The target was MT1877, an uncharacterized protein from Mycobacterium tuberculosis: MGEVRVVGIRVEQPQNQPVLLLREANGDRYLPIWIGQSEAAAIALEQQGVEPPRPLTHDLIRDLIAALGHSLKEVRIVDLQEGTFYADLIFDRNIKVSARPSDSVAIALRVGVPIYVEEAVLAQAGLLIPDESDEEATTAVREDEVEKFKEFLDSVSPDDFKAT

The starting design was a 94-residue minibinder: SKERLSKEEFEDRAIRIARYVKSPEERRFFNRILKKLGKVENKEVVRRFFNLIAFLLSEGYSLEEVFRILFRRYPDVYEFFKEEYEEFKKKLSQ

This is the structural model for those sequences.
């Protein structure tokens, strides 16, 4: 199980569906999770440091946990089945509550606790998005290879696949 | 012309395609494709390829079907991704 950080919220066009983007703290994999707009707003507000005059839902949950005499220790994204991600809120005294990853992350950010992801989830859904790694910067694709690939792109038509 | 796609645009385009990548096997192959595309110093070529893949996926093809069709019909695509594909196949057979 590895710690992740919240990169941010992305909005996927044209569906306008929000995407929660997480990145391994000690690795190079990203985990995109498609979420609801209200949960995305909650995450974005907390990342921006916005303090609403009255607690919103996820602020209220944080306050309720404390008022009941418990503490959230961490959040775990534990499973992916048929496109659905599952998460657990882990409290003191080994109390565990199942939740959507979107809500779990929104709460984790407000309380200030770590977020973890099971290796099996990262293996299934993780993306290796290239960055400016020094090795990658020195091994660019040769220009003649790029030119041949461009010639393919000039000749292909998406309609060729529809005609069948 | 000899610029790499910005990291932010690359992320957005990769995430869009990832929506359609359902199996761990397809995910591992896609990650190798992303690695190759990240080395291409021609942002318009990378955009055009992402657009093609995204369109075909939106038409209902799986990522596996897209590359199977491309490799069969367009040998230059196979040659471009040959190392990534053959390394991926070797890991599957282990």
């Amino acid at each position: 199980m590895g710690e992740v950080r919240v990169v941010g919220i992305r909005v996927e066009q044209p569906q306008n569906q929000p995407v929660l983007l997480l990145r391994e703290a000690n690795g190079d994999r990203y985990l995109p999770i498609w979420i609801g707009q209200s949960e995305a707003a909650a995450i974005a507000l907390e990342q921006q440091g916005v303090e609403p005059p009255r607690p919103l839902t996820h602020d209220l949950i944080r306050d309720l946990i404390a008022a009941l005499g418990h503490s959230l220790k961490e959040v775990r994204i534990v499973d992916l089945q048929e496109g659905t991600f599952y998460a657990d809120l882990i409290f003191d005294r080994n109390i565990k509550v199942s939740a959507r990853p979107s809500d779990s992350v929104a709460i984790a950010l407000r309380v200030g606790v770590p977020i973890y992801v099971e290796e099996a989830v990262l293996a299934q859904a993780g993306l290796l998005i290239p960055d400016e790694s020094d090795e990658e910067a020195t091994t660019a694709v040769r220009e003649d290879e790029v030119e041949k690939f461009k010639e393919f792109l000039d000749s292909v038509s998406p309609d060729d696949f529809k005609a069948t | 012309s000899k610029e790499r796609l910005s990291k932010e645009e690359f992320e957005d385009r990769a995430i869009r395609i990832a929506r359609y990548v359902k199996s761990p096997e397809e995910r591992r192959f896609f990650n190798r494709i992303l690695k190759k595309l990240g080395k291409v110093e021609n942002k318009e070529v990378v955009r055009r390829f992402f657009n093609l893949i995204a369109f075909l996926l939106s038409e209902g093809y799986s990522l596996e079907e897209v590359f199977r069709i491309l490799f069969r019909r367009y040998p230059d695509v196979y040659e471009f991704f040959k190392e990534e594909y053959e390394e991926f196949k070797k890991k599957l057979s282990q």

The site spanned a set of strands, a long, mostly looped stretch, and a helix with its tail. Binder helix 1 lay across the strands, placing I15 on target V19, L21, P32 and W34, while binder E11 and R19 formed salt bridges with target R10 and E12. Binder helix 2 followed the target from Q124 to V141. Binder helices 3 to 5 gathered around the hydrophobic target residues F149, F152, L153, V156 and F161.

All structures and outcomes here were computed, and none has been checked by experiment. Each mutant carried changes to the best binder so far, the incumbent, and was judged against it.

R27V+R28K+V45A+K82R gave a large predicted loss, and the starting design remained the incumbent. In binder helix 2, R27 had hydrogen-bonded to the backbone of target Q124 and rested against A125 and L127, whereas valine only grazed that segment. In helix 3, shortening V45 to alanine gave up target F149 and K150, leaving L153. Binder positions 28 and 82 had no stable contact either way. The thinner packing at 27 or 45 may have mattered, but their effects could not be separated.

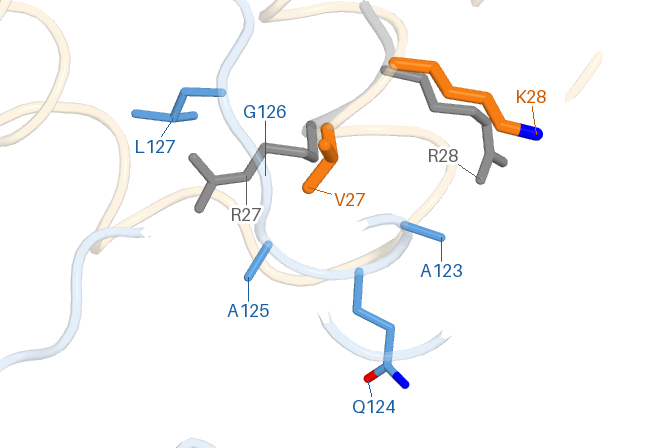
Binder R27V+R28K beside target A123 to L127, with old side chains gray, new ones orange and target residues blue. Each close-up shows one of several predicted models, with close polar atoms joined by dashes; the description keeps to bonds found in a majority of the models.

With S1Q+K35R+I69E+S93K, predicted binding was essentially unchanged, and the changes were not kept. Arginine at binder position 35 preserved the positive charge and the salt bridge to target E136. Glutamate at 69, in helix 4, still touched target F161, perhaps through the nonpolar stem of its side chain. The changes near the binder's ends made no lasting contact.

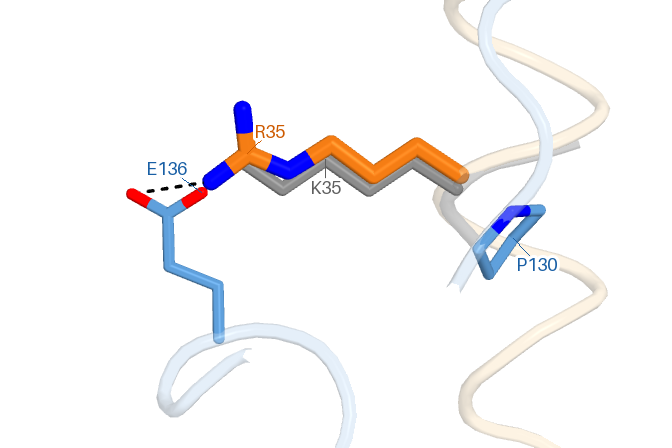
Binder K35R with target P130 and E136.

V45A+F55Y was inferior by the score and was discarded. Both changes lay in binder helix 3. This time alanine retained target F149 and K150 but lost L153, while tyrosine gave up the contact that F55 had made with target P158. In both mutants containing it, alanine seemed too short to span the patch that valine had covered.

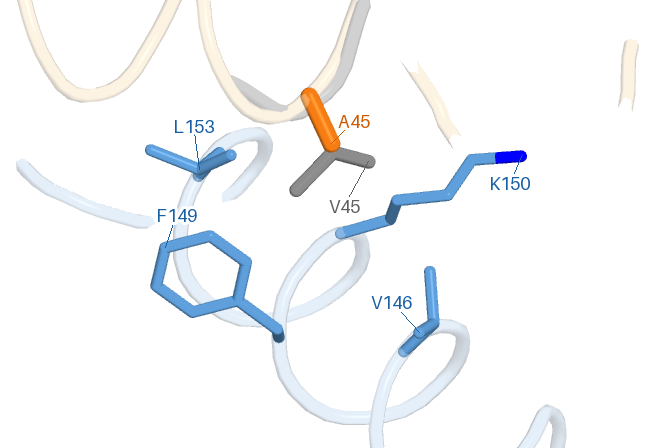
Binder V45A facing target V146, F149, K150 and L153.

Predicted affinity fell with I15F+V45L+R48K+Y61K, so the incumbent stayed. The larger ring at binder position 15 reached target L127 and I129 but left V19, and leucine at 45 lost target F149. Lysine at 48 kept the salt bridge to target D154 without arginine's hydrogen bond to the L153 backbone. Lysine at loop position 61 held on to target F161 and added a hydrogen bond to T164. The new contacts apparently did not compensate for those displaced.

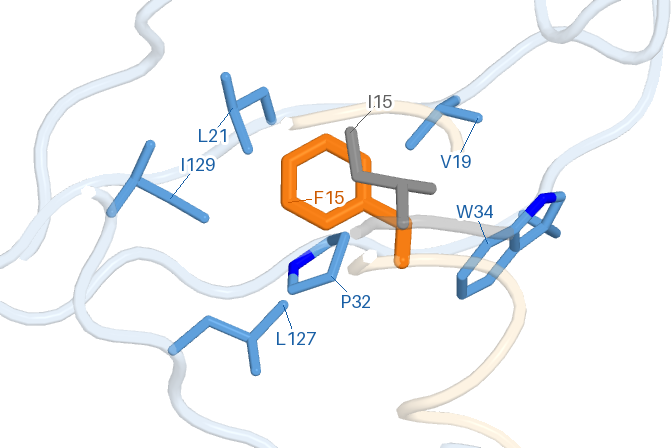
Binder I15F among target V19, L21, P32, W34, L127 and I129.

R19L+N31L was predicted to be strongly deleterious and was rejected. Binder R19 had paired with target E12, hydrogen-bonded to Q17 and leaned on W34, while binder N31 had hydrogen-bonded to the target backbone at G126 and L128. The mutant could not be placed reliably on the target, so its new contacts were unknown. A leucine side chain forms neither salt bridges nor hydrogen bonds, suggesting that one or both polar residues had helped to position the binder.

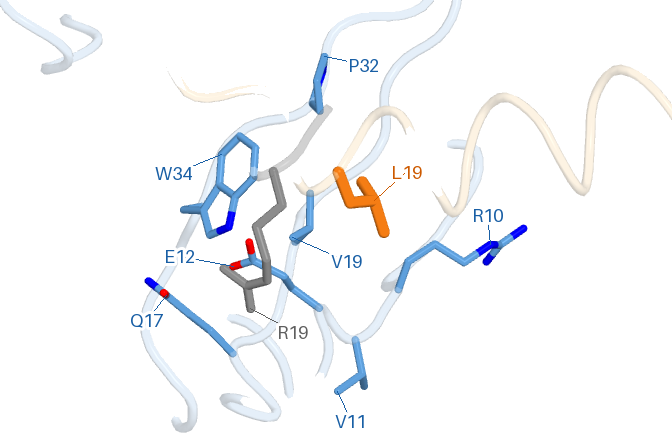
Binder R19L shown with target R10, E12, Q17, V19 and W34.

F10M+F55Y+F81L+K89L improved predicted binding and became the incumbent. In binder helix 1, methionine kept phenylalanine's contact with target P130 and added I129, plausibly because a flexible chain could follow the loop more closely than a rigid ring. Binder positions 55 and 81 let go of target P158 and F149, respectively, and 89 remained out of contact. Nearby, binder K7 gained a backbone hydrogen bond with target E132. Helix 1 offered a plausible explanation, although no change was tested alone.

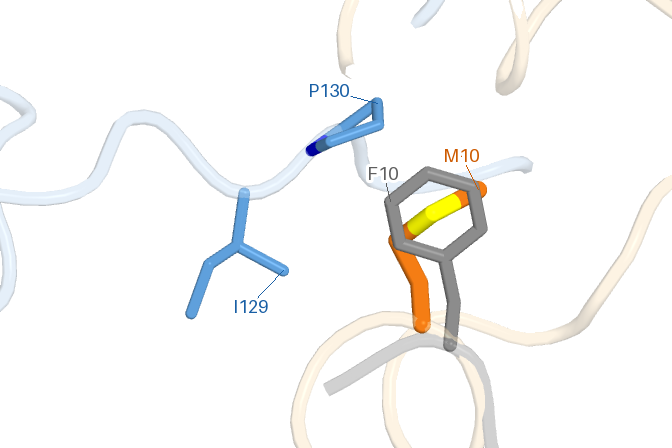
Binder F10M next to target I129 and P130.

V45Y+I69S was predicted to be neutral and was not adopted. In the new incumbent, V45 touched target F149 and K150, and tyrosine extended this to V146 and L153. However, binder V40 and N42 both lost target V146, so the ring may merely have taken over their role. Serine at binder position 69 kept target F161 but lost T164.

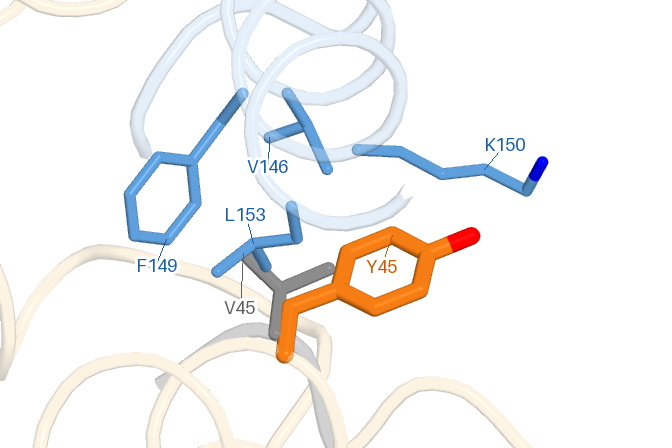
Binder V45Y against target V146, F149, K150 and L153.

V21I+R27V brought a slight predicted gain, and both changes were carried forward. Binder loop residue V21 had only brushed target Q124, and isoleucine had no persistent contact. Valine at 27 rested on target Q124 but gave up arginine's backbone hydrogen bond and its packing along A125 to L127. These losses did not explain the gain, although binder F49 and L52 picked up target L153 and F161. R27V had also appeared in a much poorer mutant, so its accompanying changes or background evidently mattered.

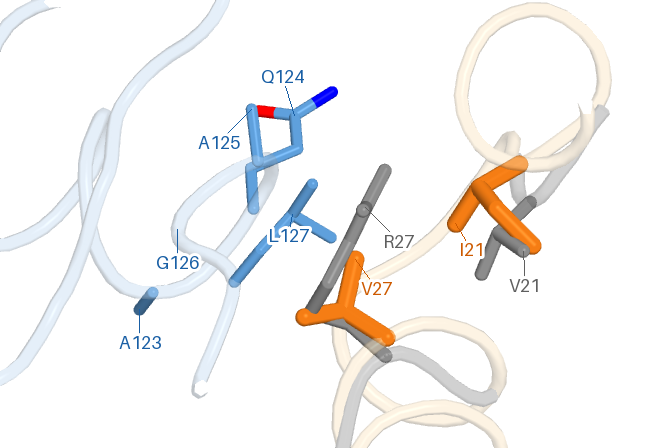
Binder V21I+R27V near target A123 to L127.

R28K+V45L was slightly superior by the score and took over as incumbent. Binder position 28 still had no stable partner, and leucine at 45 met the same target residues as valine: F149, K150 and L153. Its extra carbon may have filled that patch better here, where it retained the F149 contact missing from the earlier leucine mutant. Binder K39 also recovered a backbone hydrogen bond with target V141.

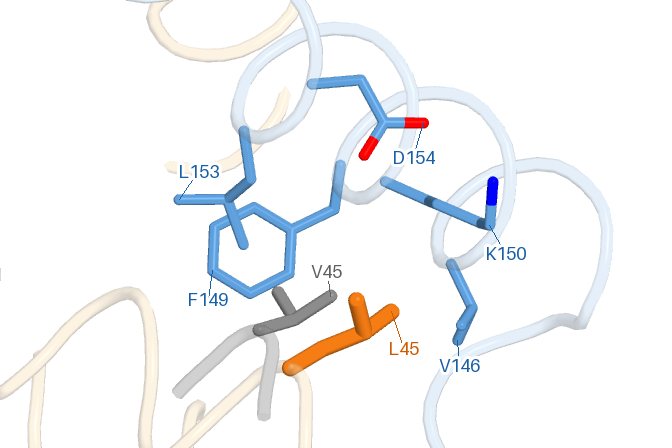
Binder V45L with target V146, F149, K150, L153 and D154.

V27R+K90R sharply reduced predicted binding and was dropped. Restoring arginine at binder position 27 added hydrogen bonds to the target backbone at Q124 and G126 and widened the packing, while position 90 stayed off the interface. Elsewhere, binder K2, E11 and P24 lost contacts with target E143, L21 and Q124, respectively. The contacts gave no clear reason for so large a loss, and a better-connected side chain did not guarantee a better design.

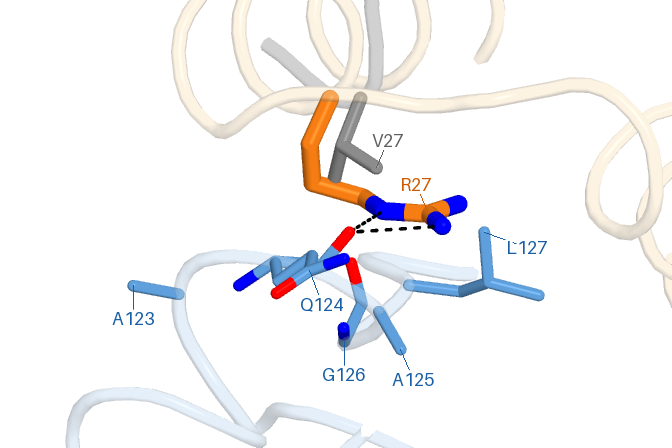
Binder V27R alongside target A123 to L127.

For M10L+I21V+R73K+Y74F, predicted affinity fell steeply, leaving the incumbent in place. Binder R73 and Y74 had both engaged target D160, through a salt bridge and a hydrogen bond. Lysine kept the charge but not the bridge, and phenylalanine lacked the hydroxyl needed for the bond. Leucine at binder position 10 also lost target I129, while position 21 remained marginal. Removing both polar partners of a carboxylate could have been costly, though the change in helix 1 may have shared the blame.

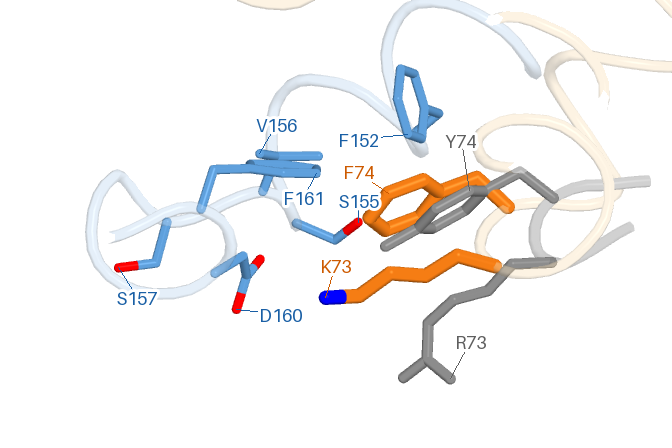
Binder R73K+Y74F near target F152, S155, V156, D160 and F161.

K2N+Y74N left predicted binding about level and was set aside. Binder position 2 lost its salt bridge to target E143. Asparagine at 74 kept only target F152, giving up S155, V156 and the hydrogen bond to D160. That bond therefore looked dispensable here, making its removal alone a doubtful explanation for the preceding loss.

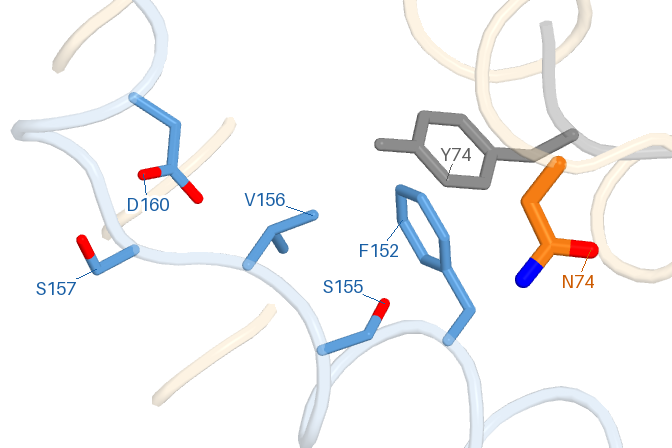
Binder Y74N with target F152, S155, V156, S157 and D160.

Neither a predicted gain nor a loss came from L56V+V66I, and the incumbent stood. The smaller valine in binder helix 3 still reached target F161, while isoleucine in helix 4 turned a glancing contact with that ring into firmer packing. The pocket seemed to tolerate moving a little hydrophobic bulk from one wall to another.

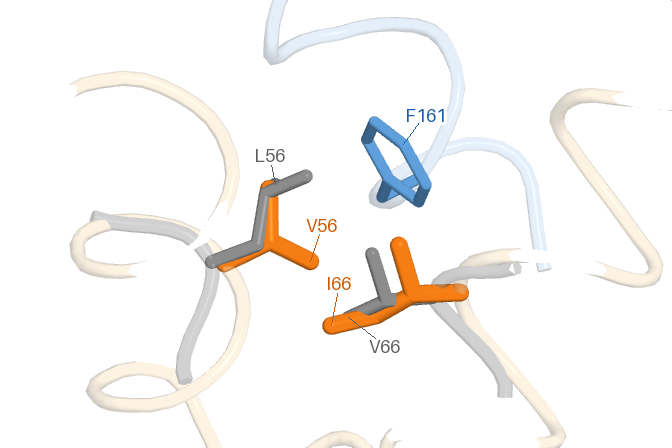
Binder L56V+V66I around target F161.

K39Y+I69E was roughly equal by the score and was not retained. At the end of binder helix 2, tyrosine stayed against target T139 but lost A140 and the backbone hydrogen bond with V141. Such a bond uses no side-chain atoms, so its loss suggested a local shift of the chains. Glutamate at binder position 69 again preserved contact with target F161.

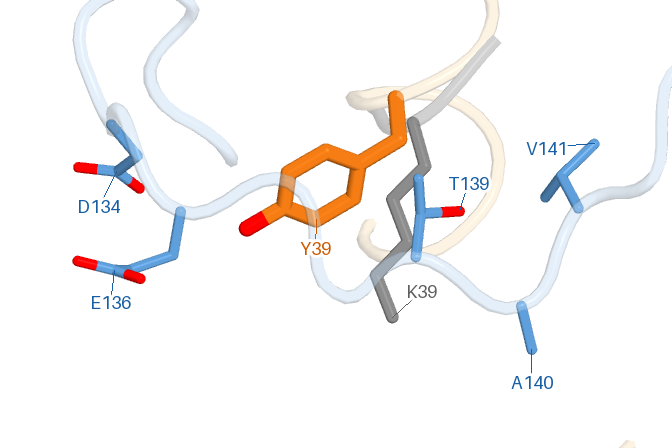
Binder K39Y beside target E136, T139, A140 and V141.

A large predicted loss followed L5Y+I69Y, which was rejected. Binder loop residue L5 had scarcely reached target E132, whereas tyrosine lay against E132, S133 and R142, with hydrogen bonds to the latter two. Tyrosine at 69 spread from target F161 to V156 and D160. However, the binder now sat differently on the target, so the bulky rings may have made these contacts at the expense of the overall fit.

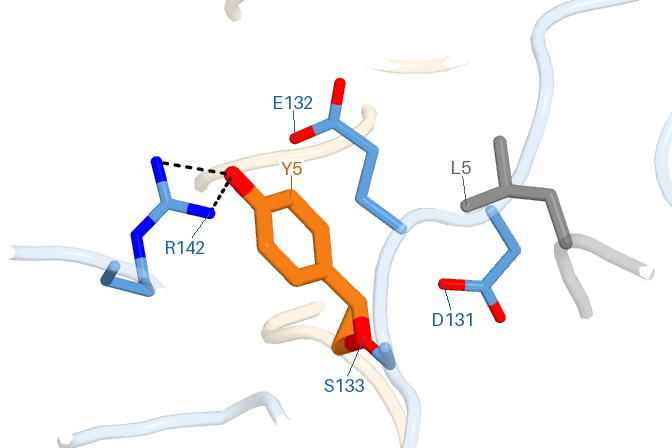
Binder L5Y with target D131, E132, S133 and R142, the old binder superimposed on the new pose.

K7R+D12S+K39A+L52G was predicted to be neutral, and the incumbent was kept. Arginine at binder position 7 preserved the hydrogen bond to target Y30 and gained I129, but lost the salt bridge to D131. Position 12 had no stable contact. Alanine at 39 touched only target V141, without the backbone bond, and glycine at 52 surrendered target F152 and V156. Glycine also tends to destabilize helices, and the contacts did not show why it was tolerated.

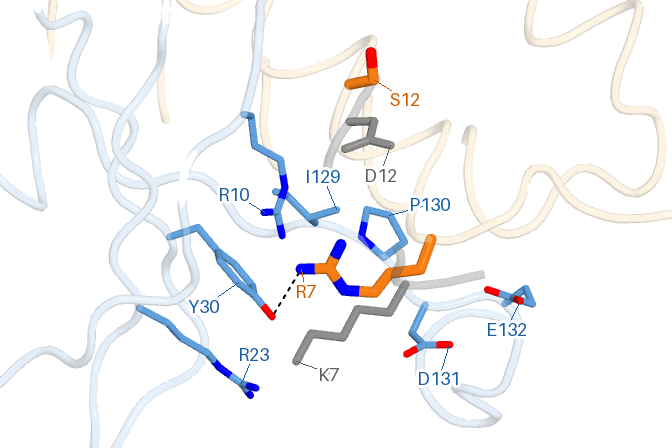
Binder K7R+D12S near target R10, R23, Y30, I129, D131 and E132.

Predicted binding was slightly reduced by L45I+F88L, so neither change was kept. Isoleucine at binder position 45 met target F149, K150 and L153, just as leucine had, but binder L37 and F49 lost target F149 and L153, respectively. Branching closer to the backbone may have disturbed the neighboring packing. Position 88, in helix 5, had no stable target contact but could have acted through the binder's fold.

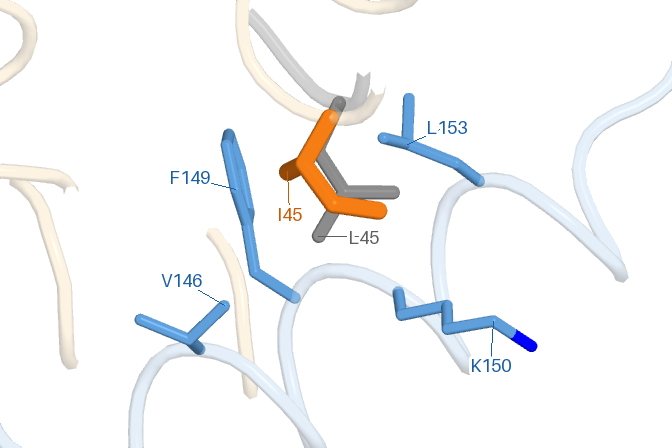
Binder L45I facing target V146, F149, K150 and L153.

With K2L+Y61K, predicted affinity held about steady, and the incumbent remained. Leucine removed the salt bridge from binder position 2 to target E143, and lysine at 61 lost both the packing and the backbone hydrogen bond with target F161. These interactions seemed replaceable, perhaps offset by new ones such as a hydrogen bond from binder R4 to the backbone of target D134.

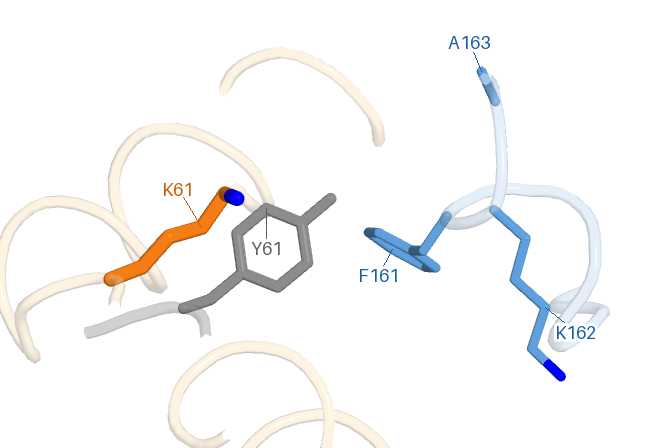
Binder Y61K beside target F161, K162 and A163.

The best design overall carried F10M+V21I+R27V+R28K+V45L+F55Y+F81L+K89L. It was far superior to the start by the score, and its interface was predicted with confidence.

Its sequence was: SKERLSKEEMEDRAIRIARYIKSPEEVKFFNRILKKLGKVENKELVRRFFNLIAYLLSEGYSLEEVFRILFRRYPDVYEFLKEEYEEFLKKLSQ

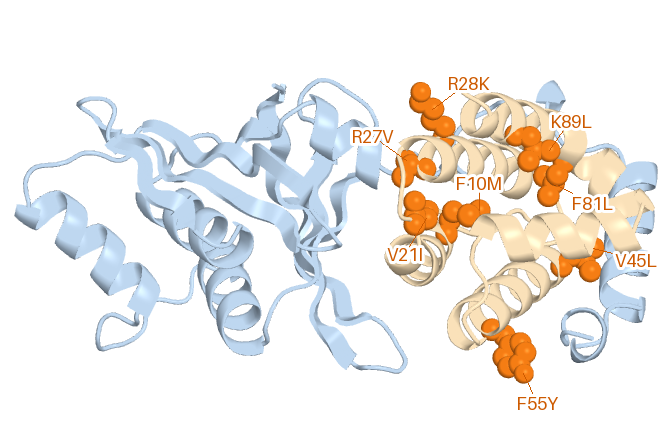
The whole final complex, with the target pale blue, the binder pale orange and side chains that differ from the start as orange spheres.

Taken together, the predictions favored a binder that covered the target's hydrophobic patches and kept polar anchors beside them, though every preference was inferred from grouped changes. On the target's strands, that meant an aliphatic binder I15 against V19 and W34, flanked by the charged binder residues E11 and R19. Along target Q124 to P130, it meant a flexible methionine at binder position 10, a compact valine at 27 in the improved background, and an asparagine at 31 to hydrogen-bond to the backbone.

On the target's helix and tail, the favored binder placed a medium-sized hydrophobic L45, together with F49, L70 and F80, around target F149, F152, L153 and F161. Binder R48 and R73 supplied positive partners for target D154 and D160. Binder positions 2, 39 and 61 tolerated variety, as did 69 with serine or glutamate. The predictions argued against replacing binder R19 and N31 together with leucine, shrinking 45 to alanine, removing both polar contacts to target D160, and pairing bulky rings at binder positions 5 and 69, where extra contacts came with a different pose.